Q: The target is a DNA methylase adenine-specific domain-containing protein: MKRDFALIKPNAETGEHEVMTITLFDNPTEADMAARAIYGATAYAKESSQYDVQLPAIVKEGTFYNYKMKELRGEDGKLSFVRVGETPAEYIPTPAEQIAELKKRNEELEEVLDQLVLKSLGGA

The starting binder is an antibody Fv: VH: QVQLVESGGGVVQPGRSLRLSCAASGFTLSIYEMHWVRQAPGKGLEWVAIIWFNEILIYYADSVKGRFTISRDNSKNTLHLQMNSLRAEDTAIYYCAREGSIDFSSMKNGEKPVWGQGTTVTVSS VL: QSVLTQPPSVSEAPRQRVTISCSGSSSNSRRVTVNWYQQFPGKAPKLLIYYSFPRLSGVSDRFSGSKSGTSASLAISGLQSEDEAYYYCAASRNSGSYMVFGGGTKLTVL

The two are predicted to dock like this:
């Protein structure tokens, strides 16, 4: 089953690891080879299937960040987009992870309910 | 100037084959993502296929998978679409398109997407 | 089917503003970029907005794109009769197709 991979190129001038594109590969090795073949020897791939990566984006300290853009009026009076920062790409849990989290929360809720029942019986 | 010119369209019967060509000028095809996109009469745009940089990555729309083959000839700077087992629903104008790039330093200076004028394929008995 | 939903048509008076929506609501699929194309009858599509943000050189500043989550919009202000055309959004998705187009929106200038 193919998964989404970001192909990443370090920018030598800024030091930023720029996400050049996102597309499907069978495995990480195939994705890495494609990244280097397309963008050069310093390029690499990072699986992005569980992150809401929105181009333009970067990888910083192993984490995807999406640019935060603002439309501003320039000195010439024309509107342009300016980068004002970046925000971490939101994590997207797998269905299995969502099920596991719901089971954990259900167990915690049952514990809270048990404690409330015990408290009611003791106070009653 | 950057230009894409499609050719090879025509009228064919169902079940037959046709080969489209897209000649590129002003840039080197082999270093870009190249697409075929089609538009049936009175309908919207439908993506058909992509061939990426030096044929590392090739994908097809489900509607054409197994019947169409995208390829390119770097020596002639041309993109091709081999269309086999043609069906009436393949009737459309076929465009070739070059994907653009992002220039993070200015966001405005990247190389722009380019589309050809299209070539018409009609599949009818 | 298309995973990008656009209204089939919109109309507005000259000099007014219109917004064309593009929604990825057919699944929880992720979109990487959103481009906008203008198409006049009998002509090839023309790219207006690339990667949801910058306008291309030669595109009027009356056109602007925006994106929020799985939704994108094209806004056209100061409507003129020459804006009457079909408008398509296009985005990548992670379900086995590299690119998908919206169904298109016919803009009529009243």
């Amino acid at each position: 089953m193919k998964r989404d991979f970001a192909l990443i190129k370090p920018n030598a001038e800024t030091g930023e690891h720029e996400v050049m594109t996102i597309t499907l590969f069978d495995n990480p090795t195939e994705a890495d080879m494609a990244a280097r073949a397309i963008y050069g020897a310093t390029a690499y791939a990072k699986e992005s299937s569980q992150y809401d990566v929105q181009l333009p984006a970067i990888v910083k300290e192993g984490t995807f960040y999406n640019y935060k853009m603002k439309e501003l009026r320039g000195e010439d009076g024309k509107l342009s987009f300016v980068r004002v920062g970046e925000t971490p790409a939101e994590y997207i849990p797998t269905p299995a992870e969502q099920i596991a989290e719901l089971k954990k929360r259900n167990e915690e809720l049952e514990e809270v309910l048990d404690q409330l029942v015990l408290k009611s019986l003791g106070g009653a | 100037q950057v230009q894409l010119v499609e050719s090879g369209g025509g009228v064919v019967q169902p079940g037959r084959s046709l080969r489209l060509s897209c000649a590129a000028s002003g840039f080197t095809l082999s270093i870009y993502e190249m697409h075929w996109v089609r538009q049936a009469p009175g309908k919207g745009l439908e993506w058909v296929a992509i061939i990426w940089f030096n044929e590392i990555l090739i994908y097809y729309a489900d509607s054409v998978k197994g019947r169409f083959t995208i390829s390119r000839d770097n020596s002639k700077n041309t993109l091709h679409l081999q269309m086999n087992s043609l069906r009436a629903e393949d009737t459309a104008i076929y465009y070739c398109a070059r994907e653009g790039s992002i220039d993070f330093s200015s966001m405005k200076n990247g190389e722009k997407p380019v589309w050809g004028q299209g070539t018409t394929v009609t599949v009818s008995s | 089917q298309s995973v990008l939903t656009q209204p089939p048509s919109v109309s507005e008076a000259p000099r007014q503003r219109v917004t064309i929506s593009c929604s990825g609501s057919s699944s929880n699929s992720r979109r990487v970029t959103v481009n906008w194309y203008q198409q006049f009858p009998g002509k090839a599509p023309k790219l207006l907005i690339y990667y949801s943000f910058p306008r291309l050189s030669g595109v009027s500043d009356r056109f602007s794109g925006s994106k929020s989550g799985t939704s994108a919009s094209l806004a056209i202000s100061g409507l003129q009769s020459e804006d009457e055309a079909y408008y398509y959004c296009a985005a990548s998705r992670n379900s086995g197709s590299y690119m998908v187009f919206g169904g298109g929106t016919k803009l009529t200038v009243l």

How does it sit?

A: The structures and binding effects described here are all computed, not measured. H: and L: mark the binder's heavy and light chains, each numbered sequentially; target residues have no prefix. CDR-H2 lies against a patch including Leu7, Phe25 and Ile38, while CDR-H3 and CDR-L2 meet around Pro56. Each mutant is built on the template, the best design so far.

Q: What does H:Y59L + L:F53T + L:Y98F do?

A: H:Tyr59 hydrogen-bonds to the Leu24 backbone, L:Phe53 touches Pro56, Met69 and Phe81, and L:Tyr98 meets Thr23. The mutant is predicted to bind worse. No reliable pose emerges to show why.

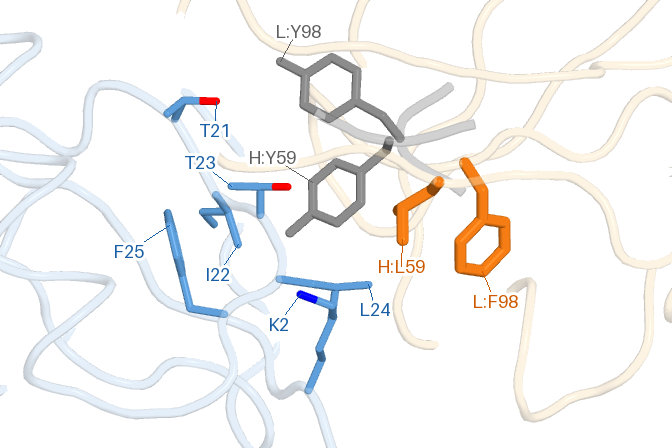
H:Y59L + L:Y98F near Thr23 and Leu24, with old side chains gray, new ones orange and target residues blue. Each close-up shows one of several predicted models, with close polar atoms joined by dashes; the text follows the consensus of the predictions, so the two can differ.

Q: And H:L57I + L:Y98N?

A: Both old residues touch Thr23, and H:Leu57 also meets Phe25. Predicted binding is essentially unchanged, so the template stays. H:Ile57 keeps only Phe25 and L:Asn98 has no lasting partner, but a new salt bridge from L:Arg93 to Asp4 may compensate.

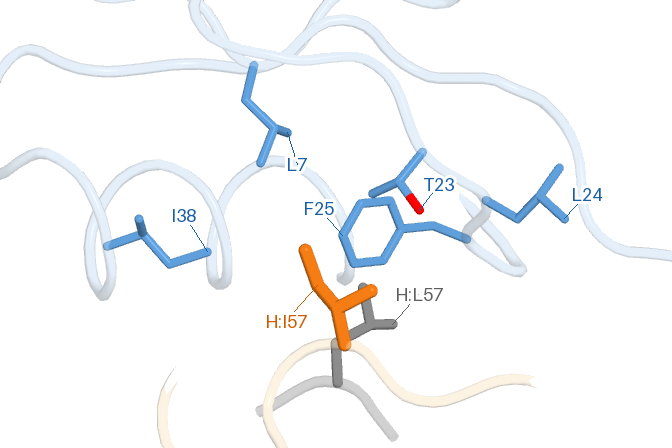
H:L57I beside Thr23 and Phe25.

Q: What about L:V32D + L:F53M?

A: L:Val32 grazes Ile22 and Val53 through Leu55, while L:Phe53 covers Pro56, Met69 and Phe81. Predicted affinity falls. The pose is uncertain, though a charge beside such hydrophobic residues could be costly.

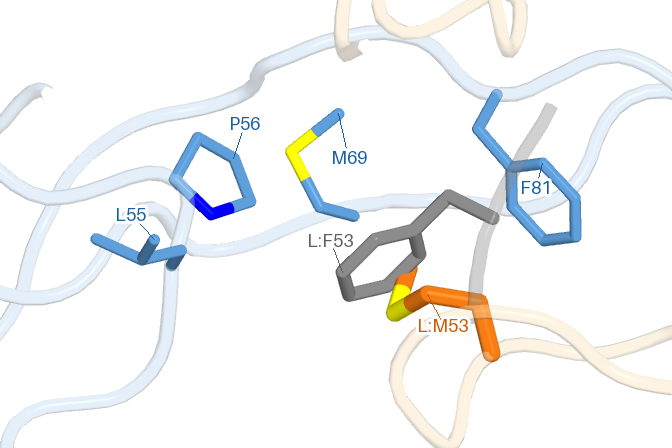
L:F53M with Pro56, Met69 and Phe81.

Q: How does H:L57R + H:F104N fare?

A: H:Leu57 rests on Thr23 and Phe25, and H:Phe104 on Glu18, Pro56 and Tyr67. Predicted binding is weaker. There is no dependable pose, but both edits plausibly sacrifice hydrophobic packing.

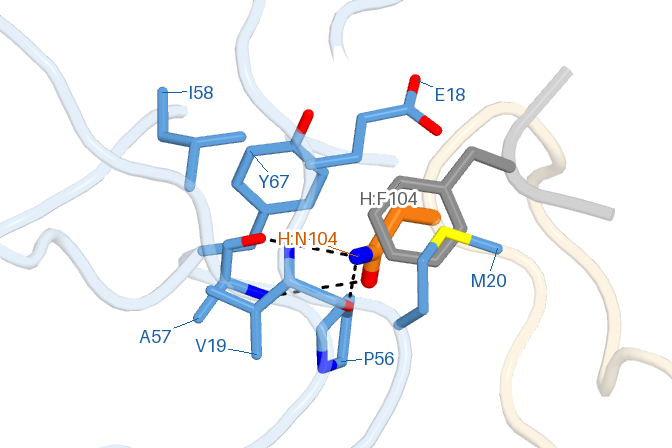
H:F104N with Glu18, Pro56 and Tyr67.

Q: And H:F53P + H:I102F?

A: H:Phe53 touches Ala37 and Ile38; H:Ile102 has no regular partner. This mutant is predicted to bind better and becomes the template. H:Pro53 loses those contacts, H:Phe102 reaches Pro56, and L:Arg30 gains Ile92. An aromatic ring against proline may help, but neither edit is tested alone.

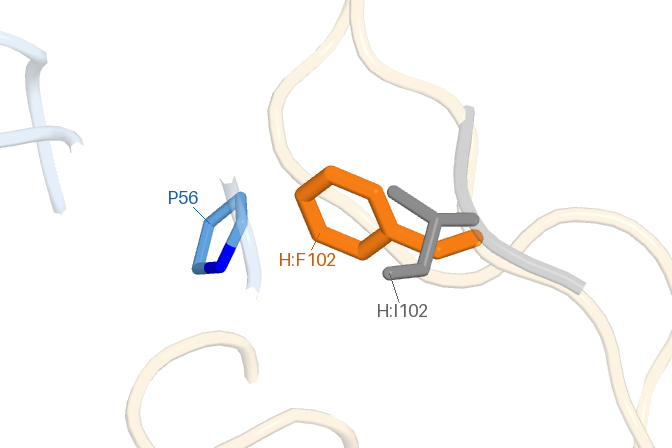
H:I102F beside Pro56.

Q: What happens with H:W52F + H:F104G + L:V32S?

A: H:Trp52 touches Leu7, Thr21, Thr23 and Ile38; H:Phe104 meets Glu18, Val19, Pro56 and Tyr67; L:Val32 contacts Ile22 and Leu55. Predicted binding is about the same, and the template stays. All three smaller residues lose contact, but the pose shifts and CDR-H2 gains contacts at Ala37 and Ile38, perhaps offsetting the loss.

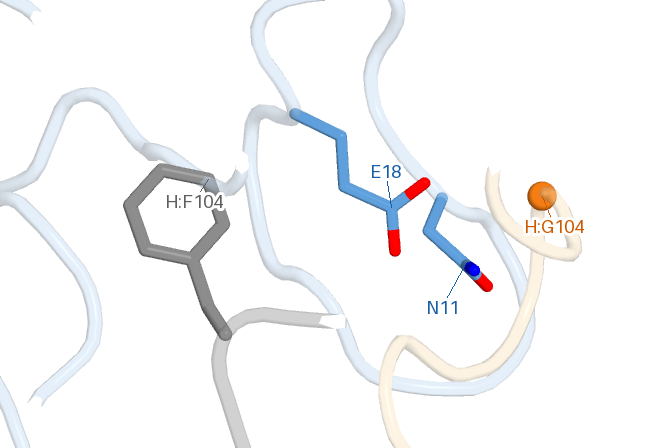
H:F104G near Asn11 and Glu18, with the old binder overlaid on the new pose.

Q: What about L:R30E + L:R55H?

A: L:Arg30 forms a salt bridge with Asp4, bonds to the Ser48 and Tyr51 backbones and touches Ile92; L:Arg55 pairs with Glu71. The edits are expected to reduce affinity. L:Glu30 disengages and L:His55 rests on Phe81, so losing both salt bridges is a likely cause.

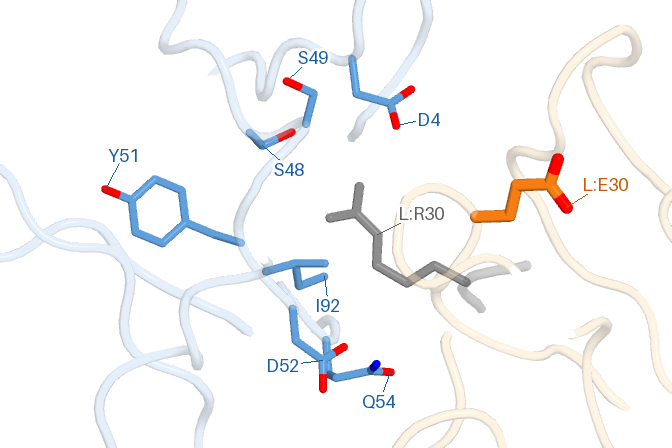
L:R30E near Asp4, Ser48 and Tyr51.

Q: And H:Y59H + L:R55S?

A: H:Tyr59 bonds to the Leu24 backbone, and L:Arg55 to Glu71. Predicted binding is reduced. H:His59 touches Lys2 instead, L:Ser55 finds no partner, and L:Arg30 loses its bridge to Asp4. The missing polar links probably contribute.

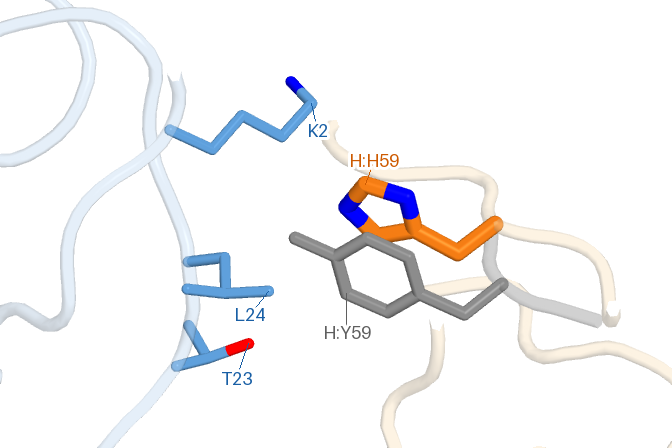
H:Y59H with Lys2 and Leu24.

Q: How about H:F102L + L:R30V?

A: H:Phe102 sits on Pro56, while L:Arg30 engages Asp4, Ser48, Tyr51 and Ile92. Predicted affinity falls. H:Leu102 moves to Leu55, and L:Val30 holds nothing, presumably because valine lacks arginine's reach and charge.

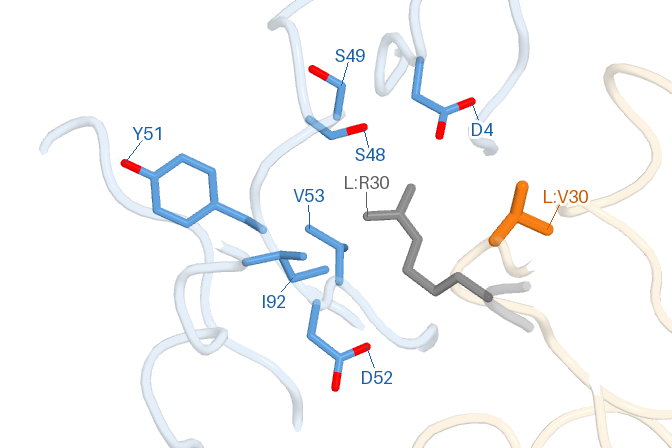
L:R30V near Asp4, Tyr51 and Ile92.

Q: What does H:F104W + L:Y98R do?

A: H:Phe104 lies among Glu18, Val19, Pro56 and Tyr67, and L:Tyr98 against Thr23. The mutant is predicted to bind worse. Tryptophan extends to Met20, Ala57 and Ile58, but L:Arg98 loses Thr23, and light-chain contacts with Met69 and Leu79 are lost. These losses may outweigh the larger ring's packing.

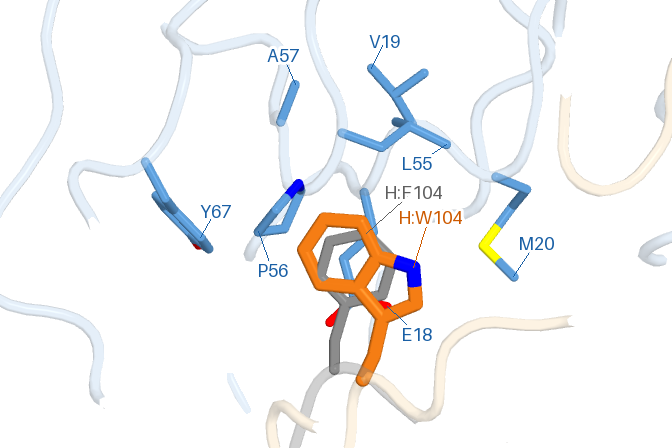
H:F104W among Glu18, Met20, Pro56 and Tyr67.

Q: And H:M107A + L:R31K + L:P54F?

A: H:Met107 touches Pro56, Tyr67 and Met69, L:Arg31 has a backbone hydrogen bond to Gln54, and L:Pro54 makes no lasting contact. Predicted binding is improved, making this the template. H:Ala107 lets go, L:Phe54 reaches Pro56, and L:Lys31 leans on Gln54. The pose shifts and H:Ser105 bonds to Asn11, so the gain may come from the overall repositioning.

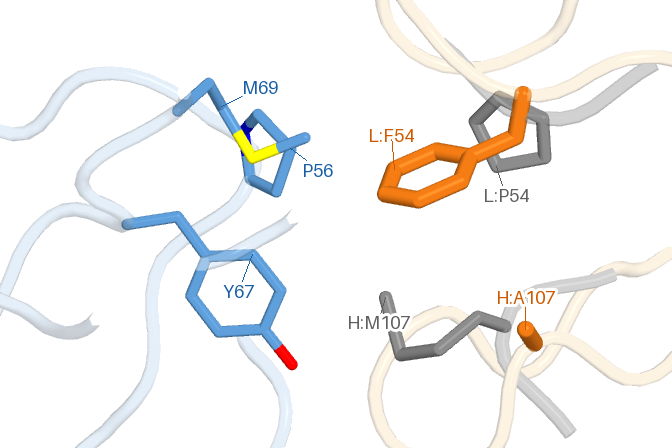
H:M107A + L:P54F near Pro56, Tyr67 and Met69, with the old binder overlaid on the new pose.

Q: What about H:P53F + H:S105Q?

A: H:Pro53 now touches Ala37 and Ile38, and H:Ser105 hydrogen-bonds to Asn11, Thr14 and Glu18. Predicted binding is weaker. H:Phe53 keeps the same partners, but in a shifted pose H:Gln105 bonds only to Glu13. Glutamine is probably too long for serine's niche.

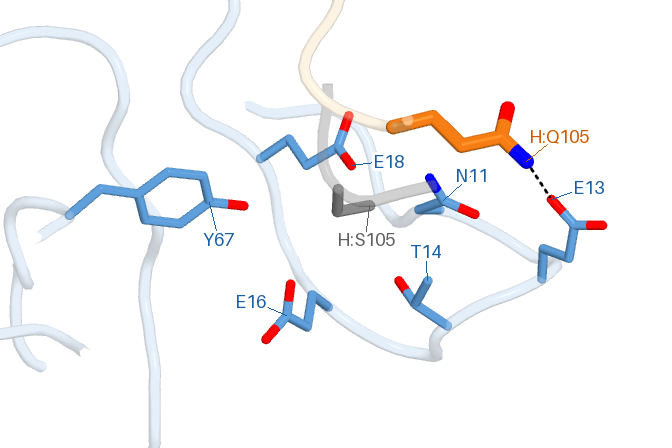
H:S105Q with Asn11, Glu13, Thr14 and Glu18.

Q: How does H:L57Q + H:S105L + L:F54M fare?

A: H:Leu57 touches Phe25, H:Ser105 holds its polar network, and L:Phe54 meets Pro56. Predicted affinity falls sharply. The pose shifts: H:Gln57 retains Phe25, H:Leu105 touches only Glu13, and L:Met54 turns to Phe81. Leucine's side chain cannot hydrogen-bond, which likely explains part of the drop.

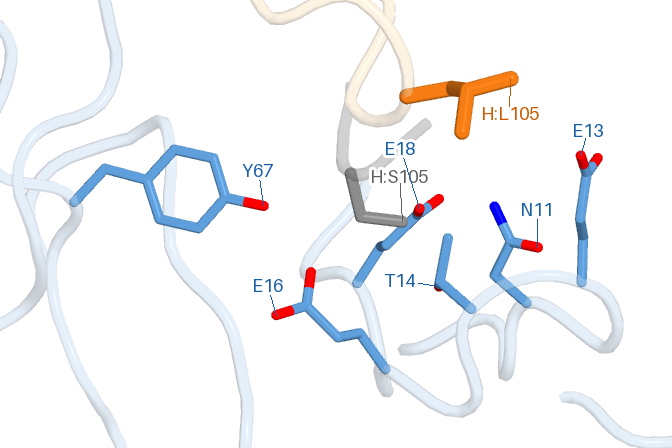
H:S105L near Asn11, Glu13 and Glu18.

Q: And H:S105A + H:K108R + L:S95R?

A: H:Ser105 bonds to Asn11, Thr14 and Glu18, H:Lys108 pairs with Glu13, and L:Ser95 has no stable partner. These edits are expected to reduce affinity. The pose moves, H:Ala105 disengages, and both arginines only brush the target. Since even small alanine loses the network, serine's hydroxyl seems to matter, though no mutant isolates it.

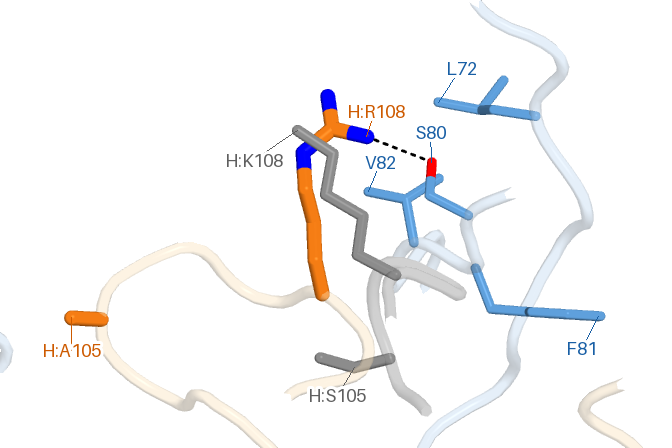
H:S105A + H:K108R with Ser80, Phe81 and Val82, and the old binder overlaid on the new pose.

Q: What happens with H:W52F + H:K112M?

A: H:Trp52 touches Leu7, Thr23, Ala34 and Ile38; H:Lys112 has no lasting contact. Predicted binding holds about level, and the template stays. H:Phe52 keeps only Ile38, and H:Met112 remains free. H:Asp103 gains a bond to Asn11 while H:Lys108 loses Glu13. A smaller ring appears tolerable here.

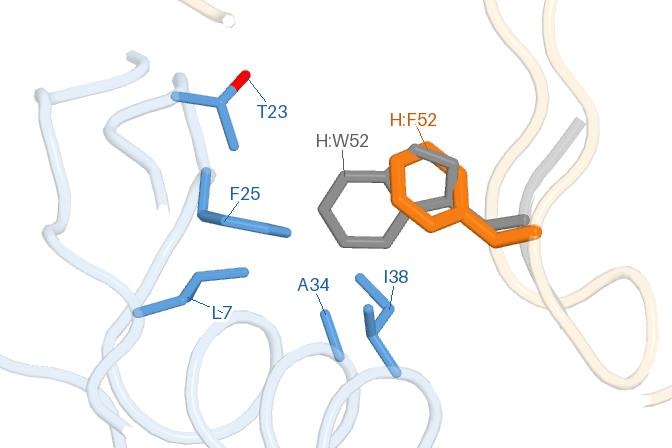
H:W52F among Leu7, Ala34 and Ile38.

Q: How about H:D103G + L:F54I?

A: H:Asp103 forms a salt bridge with Lys9, though close to like-charged Glu18, and L:Phe54 rests on Pro56. The mutant is predicted to bind far worse. Losing the bridge or the ring could be responsible, but the pose is too uncertain to tell.

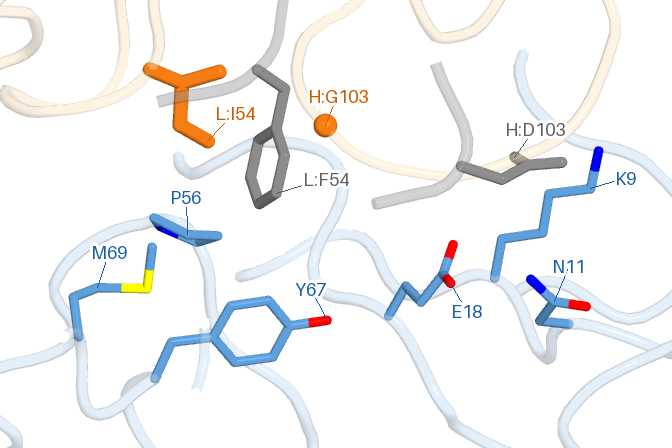
H:D103G + L:F54I with Lys9, Glu18 and Pro56.

Q: And L:Y51M + L:S95G?

A: L:Tyr51 bonds to the Met20 backbone and touches Leu55; L:Ser95 has no regular partner. Predicted binding is much stronger, and this becomes the template. L:Met51 covers Leu55 and Pro56, while L:Gly95 stays uninvolved. Elsewhere, hydrogen bonds form to Gly77 and Gln54, and the one to Leu24 disappears. Flexible methionine may fit the hydrophobic loop better, though the edits are not separated.

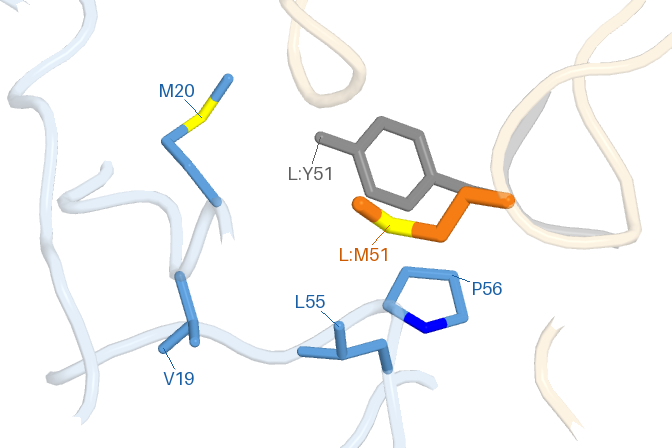
L:Y51M beside Met20, Leu55 and Pro56.

Q: Which design is best overall?

A: This template, which carries H:F53P + H:I102F + H:M107A + L:R31K + L:Y51M + L:P54F + L:S95G. It is predicted to bind far better than the start, with a confidently modelled interface. Its sequence is: VH: QVQLVESGGGVVQPGRSLRLSCAASGFTLSIYEMHWVRQAPGKGLEWVAIIWPNEILIYYADSVKGRFTISRDNSKNTLHLQMNSLRAEDTAIYYCAREGSFDFSSAKNGEKPVWGQGTTVTVSS VL: QSVLTQPPSVSEAPRQRVTISCSGSSSNSRKVTVNWYQQFPGKAPKLLIYMSFFRLSGVSDRFSGSKSGTSASLAISGLQSEDEAYYYCAASRNGGSYMVFGGGTKLTVL

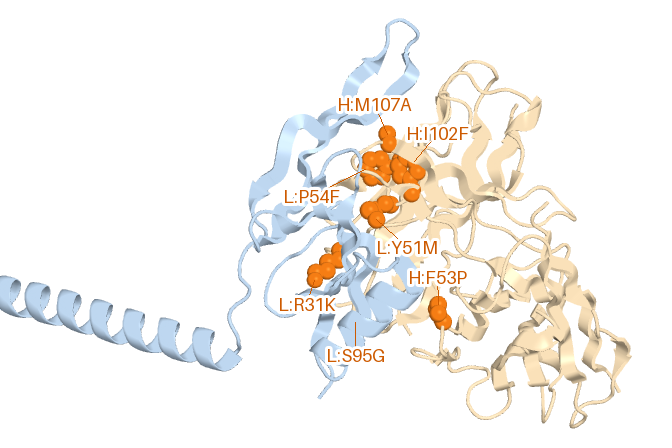
The final complex, with the target pale blue, the binder pale orange and changed side chains as orange spheres.

Q: What does this target want from a binder?

A: The predictions favor hydrophobic cover over Leu55, Pro56, Tyr67, Met69 and Phe81, supplied by L:Met51 and the rings of L:Phe53, L:Phe54 and H:Phe104. Nonpolar H:Trp52, H:Pro53, H:Ile56 and H:Leu57 cover a second patch around Phe25, Ala34 and Ile38.

They also favor small, polar H:Ser105 among Asn11, Thr14 and Glu18, and complementary charges: H:Asp103 for Lys9, H:Lys108 for Glu13, and framework residue L:Asp61 for Lys78.

Every mutant combines edits, so single-position lessons are inferences. Still, the predictions argue against replacing that serine, removing the rings of L:Phe53 or L:Phe54, or stripping the charge from a salt-bridging residue.